Mutating a minibinder against an Actinomycetes PIN domain-containing protein

Target sequence: MARTRSRLSAGTVVLDCEGLVKWCEADQRVTAFVREAQDNDFRVVVSAMTPIEAQDVRVRSDRLRWHLSRLKVEPVTEGISSRAVELLRDVRLHGHKYAIDAVVAATALCSVRPAVVLTSDEDDMSRLCGKAVQVVPV

Starting minibinder: MRRRVKIRAEASEEVKRSVRKMRRLARLLEEGKITYEEFRRRLKEIVRKDPGAIPYYMRFVAEYAEVFREGR

All structures and binding effects here are computed predictions, with no experimental measurements behind them.

The starting design is the first reference, the best design so far. In its third helix, I54 rests against target N40 and F42, and A62 against target R29, A32 and F33. Does I54P/A62W make it a weaker binder?

Prediction: Yes, much weaker. The mutant cannot be placed reliably on the target. Proline may disturb the helix, and tryptophan may be too bulky for the alanine's place, but the two effects cannot be separated.

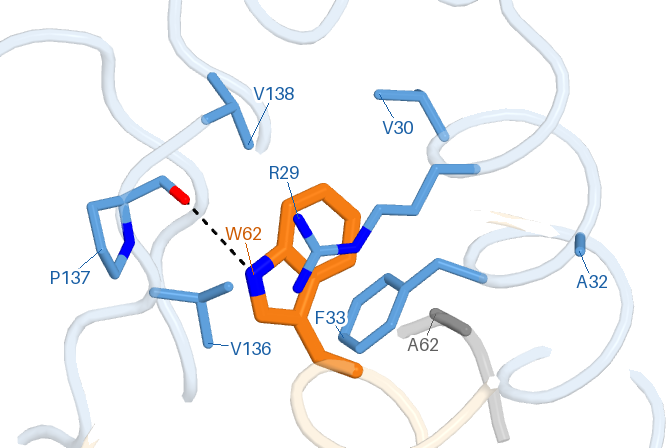
A62W near target R29, A32 and F33, with the old side chain gray, the new one orange and target residues blue. Only one of the repeated predictions is pictured each time, with dashes for its possible hydrogen bonds; a bond that most other predictions lack is treated as absent in the text.

Binder P51, in the loop before the third helix, has no lasting contact with the target. Is P51R favourable or unfavourable for binding?

Prediction: Favourable. The arginine hydrogen-bonds to target N40, including its backbone, probably because its long side chain brings donors that proline lacks within reach. P51R is carried into the reference.

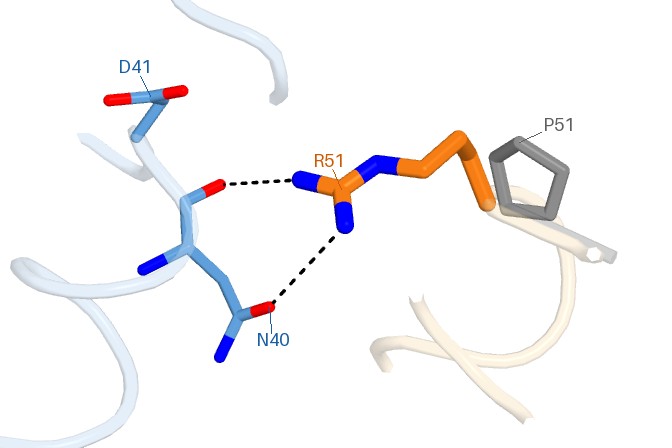
P51R beside target N40 and D41.

In the binder's third helix, Y56 lies against target Q134, and V61 against target A32 and E36. Does Y56P/V61A represent an improvement in binding?

Prediction: No, a large regression, with no dependable binding position. A proline directly after binder P55 could distort the helix, while alanine offers less packing surface than valine. Either may be responsible.

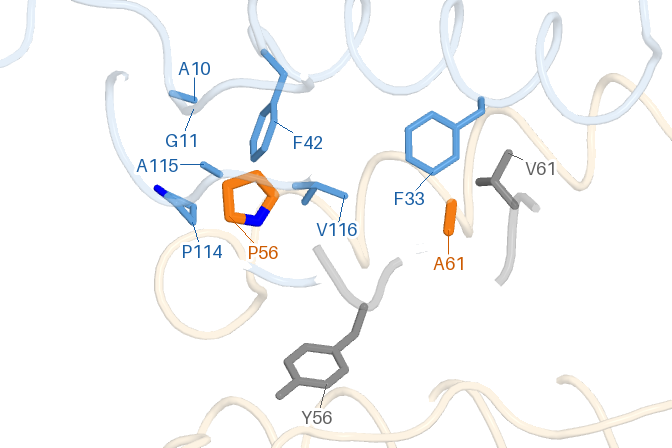
Y56P/V61A laid onto the reference's pose, near target F33, F42, P114 and V116.

Binder loop residue E10 only grazes target K131. How does E10N look for binding?

Prediction: Very poor; binding deteriorates sharply. Asparagine touches K131 and hydrogen-bonds to its backbone, while binder V61, A62 and A65 lose contacts with target A32, R29 and Q28. The local contacts do not explain so large a drop.

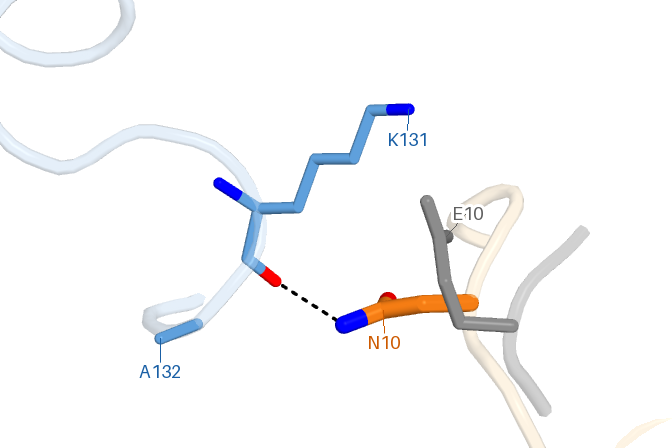
E10N beside target K131 and A132.

On the third helix, binder R59 touches target V136, and the backbone of binder A62 hydrogen-bonds to target R29. Might R59M/A62Y weaken binding?

Prediction: Yes, greatly. Methionine meets target Q134 and V136, and tyrosine lies against target R29, V30, F33 and V136 and hydrogen-bonds to the P137 backbone. However, binder R8 leaves target K131 and Q134 for E122. As with A62W, a large ring may unsettle the fit, though neither ring is tested alone.

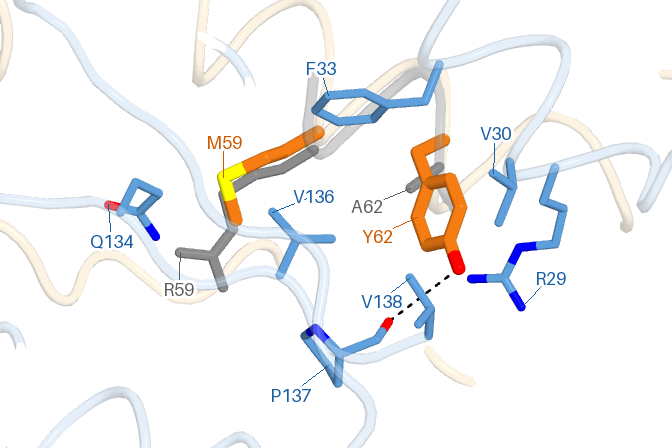
R59M/A62Y among target R29, F33, Q134, V136 and P137.

Binder M58 sits against F33, E36 and A37 of a target helix, and binder V61 against A32 and E36 of the same helix. State whether M58F/V61I is favourable or unfavourable for binding.

Prediction: Unfavourable. Phenylalanine extends its reach to target N40 and F42, but isoleucine loses A32, and binder I54 and P55 lose target N40 and F42, respectively. Enlarging both residues together may crowd this face of the helix.

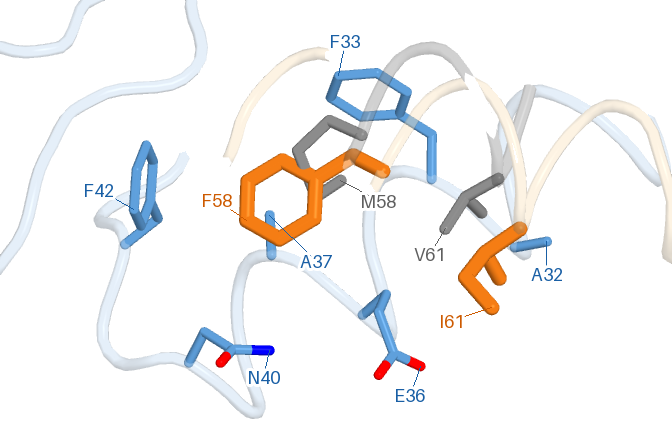
M58F/V61I facing target A32, F33, E36, A37, N40 and F42.

K44, in the binder's second helix, forms a salt bridge with target E36, and binder R51 hydrogen-bonds to target N40. Does the K44R/R51F variant improve binding?

Prediction: No, it is a major regression. Neither new side chain keeps a consistent contact, although binder R40 now pairs with E36. Phenylalanine cannot supply arginine's hydrogen bonds, which plausibly contributes, but K44R may share the blame.

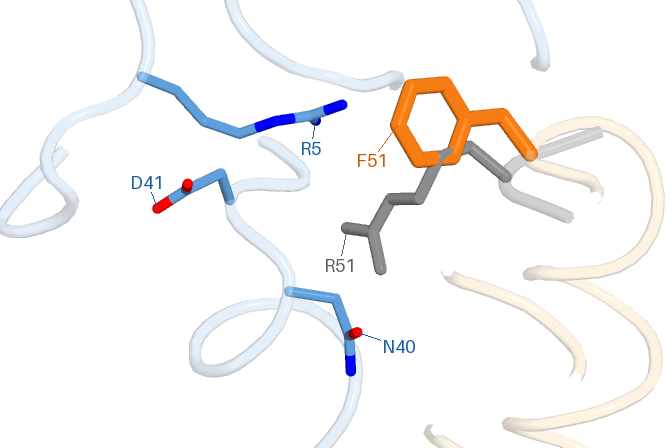
R51F near target N40 and D41.

In the binder's C-terminal loop, E66 brushes target Q28, while F68 lies against target E36 and makes a backbone hydrogen bond to target R35. How does E66Q/F68L look for binding?

Prediction: Poor, with a large deterioration. Glutamine still only skims Q28, and leucine loses hold of the target. Losing the ring or the negative charge could matter; the pair does not show which.

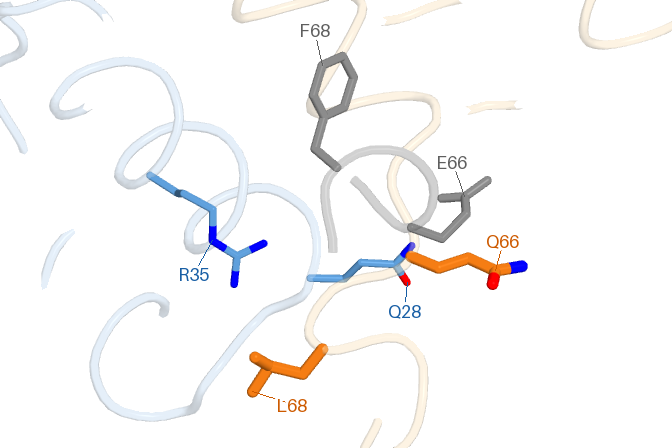
E66Q/F68L near target Q28 and R35, with the old binder laid onto the new pose.

Binder E66, with its marginal contact to target Q28, is now changed alone. Would E66S give a weaker binder?

Prediction: Yes, a far weaker one. Serine actually sits closer against Q28, though binder V61, A62 and A65 lose contacts with that target helix. Glutamate's charge may be useful near target R29, but no salt bridge from E66 supports that idea.

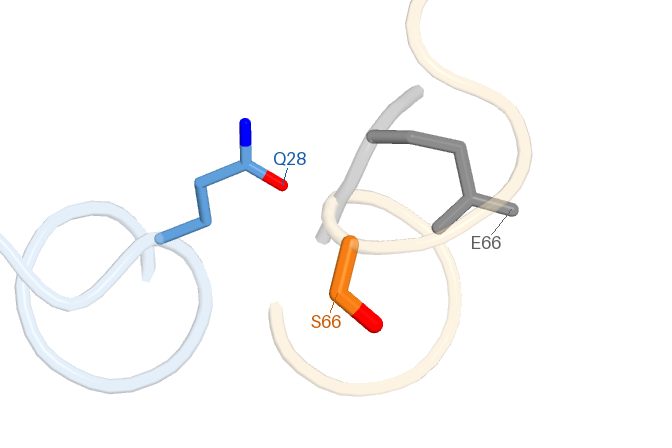
E66S beside target Q28.

Binder loop residue R8 hydrogen-bonds to the backbone of target G130 and K131 and leans on K131 and Q134; binder K44 pairs with target E36. Is R8D/K44Y favourable or unfavourable for binding?

Prediction: Strongly unfavourable. The binder shifts position, with aspartate scarcely reaching K131 and tyrosine scarcely reaching target N40. A short, acidic side chain probably suits backbone carbonyls poorly, and tyrosine cannot replace a salt bridge, so both mutations may contribute.

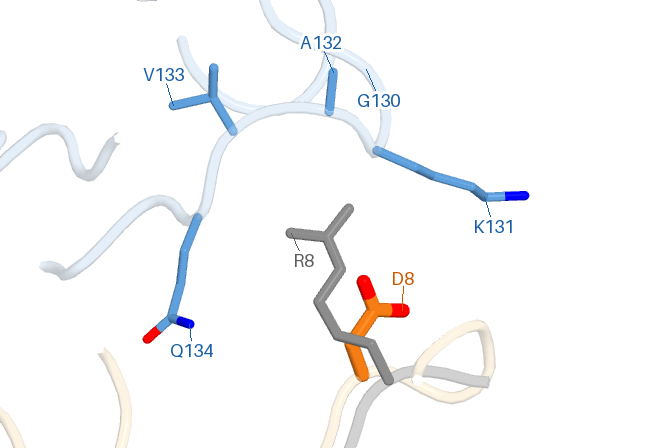
R8D near target G130, K131, V133 and Q134.

Early in the third helix, binder P55 nestles against target F42, P114 and V116, while binder M58 meets target F33, E36 and A37. Does P55T/M58F represent an improvement in binding?

Prediction: Yes, an improvement. Threonine keeps proline's contacts and adds a hydrogen bond to target Q134, as does binder R59. Phenylalanine again reaches target N40 and F42. Since M58F loses ground with V61I, its partner seems to matter, and threonine's mix of methyl and hydroxyl may suit this partly polar site. Both mutations join P51R in the reference.

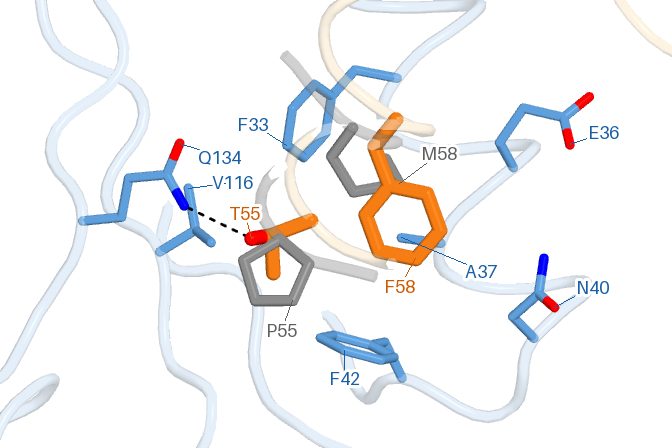
P55T/M58F among target F33, E36, N40, F42, V116 and Q134.

In this reference, binder R51 only lightly touches target N40, and binder E66 rests on target Q28. How does R51Y/E66K look for binding?

Prediction: Poor; binding deteriorates. Tyrosine turns to target P114 and hydrogen-bonds to the backbone of target A10, lysine stays on Q28, and binder I54 loses N40. Drifting from N40 or placing a positive charge near target R29 could each be costly.

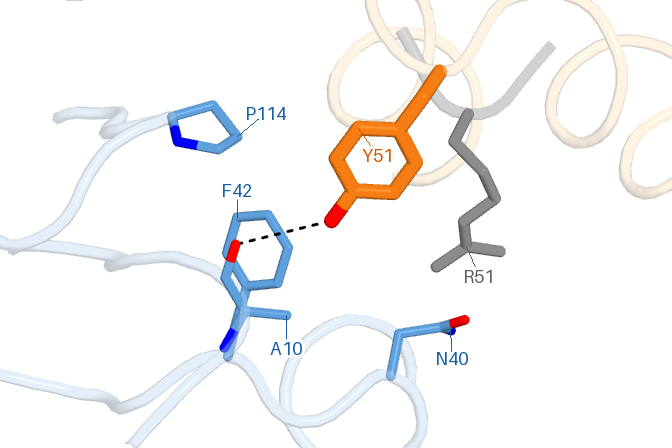
R51Y among target A10, N40, F42 and P114.

Binder E10 now lies against target K131. On this reference, does E10N make a weaker binder?

Prediction: Not weaker, just about equivalent. Asparagine trades that packing for a hydrogen bond to the K131 backbone. The same mutation is very costly on the earlier reference, so its effect appears to depend on the rest of the binder. E10 is retained.

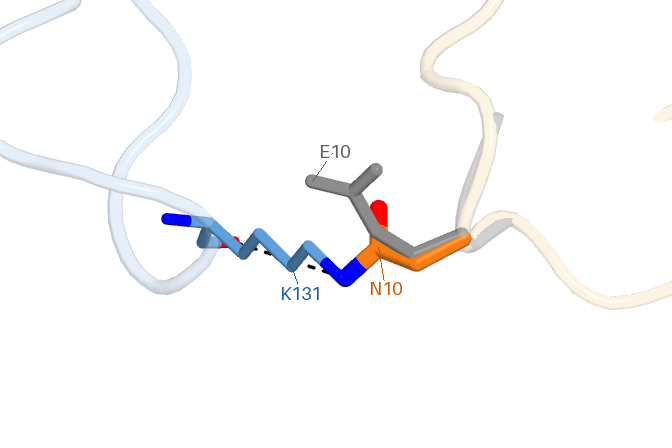
E10N next to target K131.

Binder F58 covers target F33, E36, A37, N40 and F42. State whether F58W is favourable or unfavourable for binding.

Prediction: Unfavourable, by a wide margin. Tryptophan touches the same residues, but binder I54 loses target N40, binder R40 loses its salt bridge to target E36, and binder R8 loses its hydrogen bond to target K131. The double ring is probably too bulky to let the rest of the binder settle.

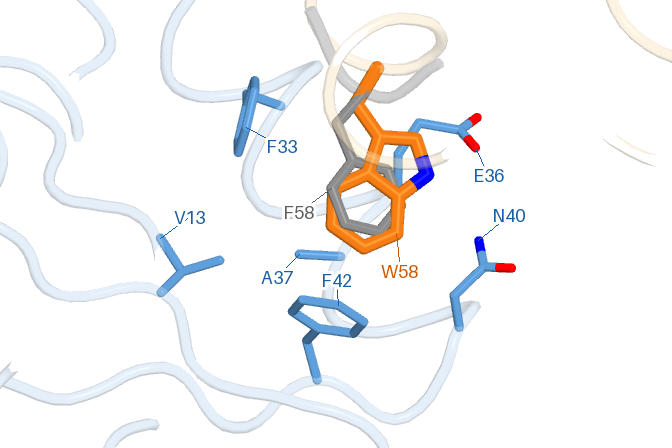
F58W against target F33, E36, A37, N40 and F42.

Binder R8 touches target K131 and Q134 and hydrogen-bonds to the K131 backbone, while binder F58 occupies the patch around target F33 and F42. Is R8M/F58Y an improvement in binding?

Prediction: Yes, it is. Methionine gives up the hydrogen bond but lies along target K131, V133 and Q134, and tyrosine keeps phenylalanine's contacts. Binder R3 also settles against target R29 and V138. A flexible nonpolar chain may suit the target strand, and a hydroxyl the polar rim of the patch, but neither is tested alone. Both enter the reference.

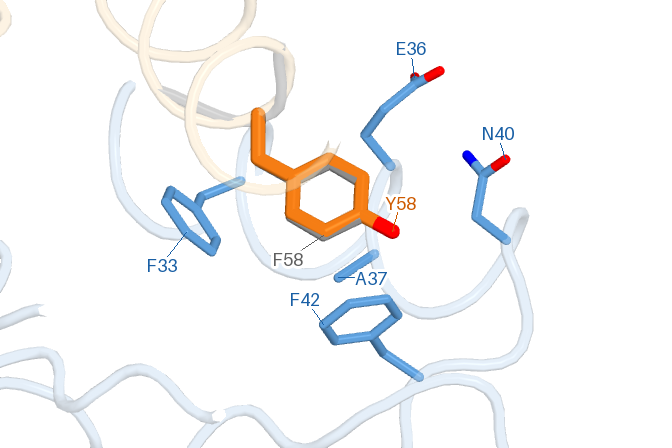
F58Y against target F33, E36, A37, N40 and F42.

Binder M8 lies along target K131, V133 and Q134, and binder R59 hydrogen-bonds to Q134 and touches target V136. How does M8R/R59S look for binding?

Prediction: Very poor, with a steep decline. The restored arginine hydrogen-bonds to the backbone of target G130 and V133, but serine hardly reaches target F33, Q134 or V136. Because earlier references accommodate R8, shortening residue 59 is the likelier cause, though this remains an inference.

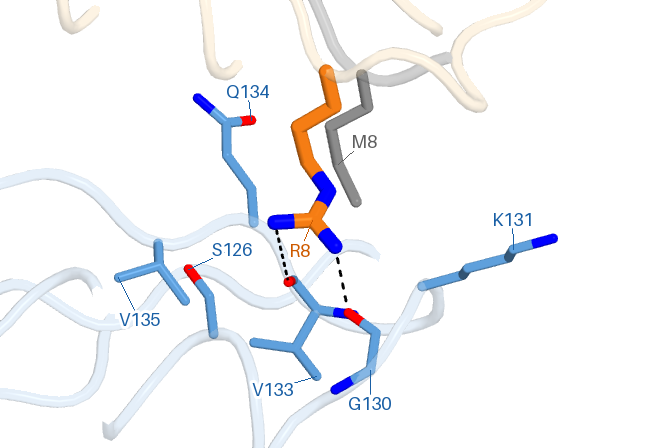
M8R beside target G130, K131, V133 and Q134.

Near the binder's N-terminus, R3 touches target R29, P137 and V138 and hydrogen-bonds to the P137 backbone, despite the like charges of target K22 and R29 nearby. Binder Y56 rests on target Q134. Does R3H/Y56F weaken binding?

Prediction: Yes, considerably. Histidine makes no lasting contact, phenylalanine only skims Q134, and binder M8 slips off target K131 and V133. Arginine's reach may outweigh its charge repulsion, although the missing tyrosine hydroxyl could also matter.

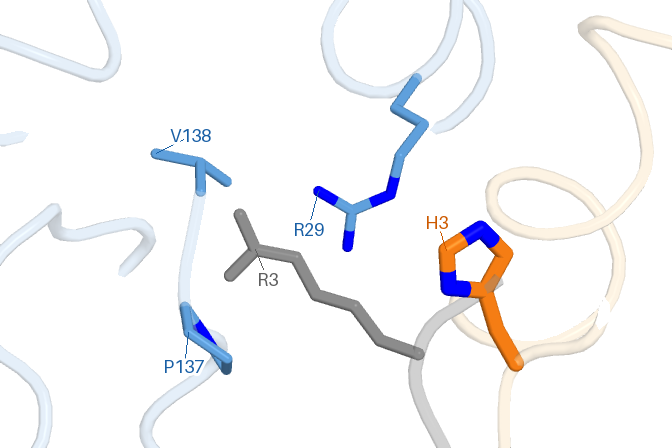
R3H near target R29, P137 and V138.

The best design overall is the reference carrying R8M/P51R/P55T/M58Y. It is predicted to bind far better than the starting design, with a confidently modelled interface.

Final minibinder: MRRRVKIMAEASEEVKRSVRKMRRLARLLEEGKITYEEFRRRLKEIVRKDRGAITYYYRFVAEYAEVFREGR

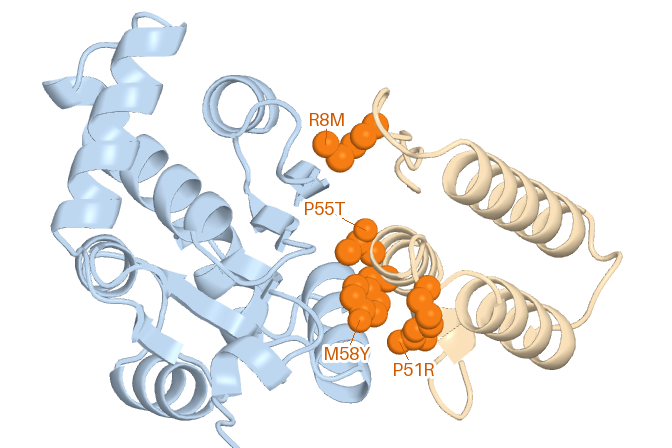
The final complex, with the target pale blue, the binder pale orange and the side chains that differ from the start as orange spheres.

For this target, the predictions favour a binder helix laid across target F33, E36, A37, N40 and F42. Binder position 58 is central and suits a single aromatic ring, given suitable neighbours. Around it, the best design has nonpolar I54, compact V61 and A62, Y57 hydrogen-bonding to target E36, and E63 paired with target R29. Just before the helix, arginine at 51 is favoured for reaching target N40.

The other main surface runs from target K131 to V138. Here the predictions favour threonine at binder position 55 and arginine at 59, both hydrogen-bonding to target Q134, with Y56 alongside and long side chains at 3 and 8, arginine and methionine respectively. Much of this support comes from paired mutations, so it applies most securely to the combination.

The clearest things to avoid are tryptophan at binder position 58 and serine in place of E66, each very costly alone in the predictions; asparagine at 10 is neutral at best. Paired mutants also argue against new prolines in the third helix, large rings at 62, aromatics at 51, replacing K44, and short side chains at 8 or 59. Extra contacts at a mutated residue do not by themselves improve predicted binding.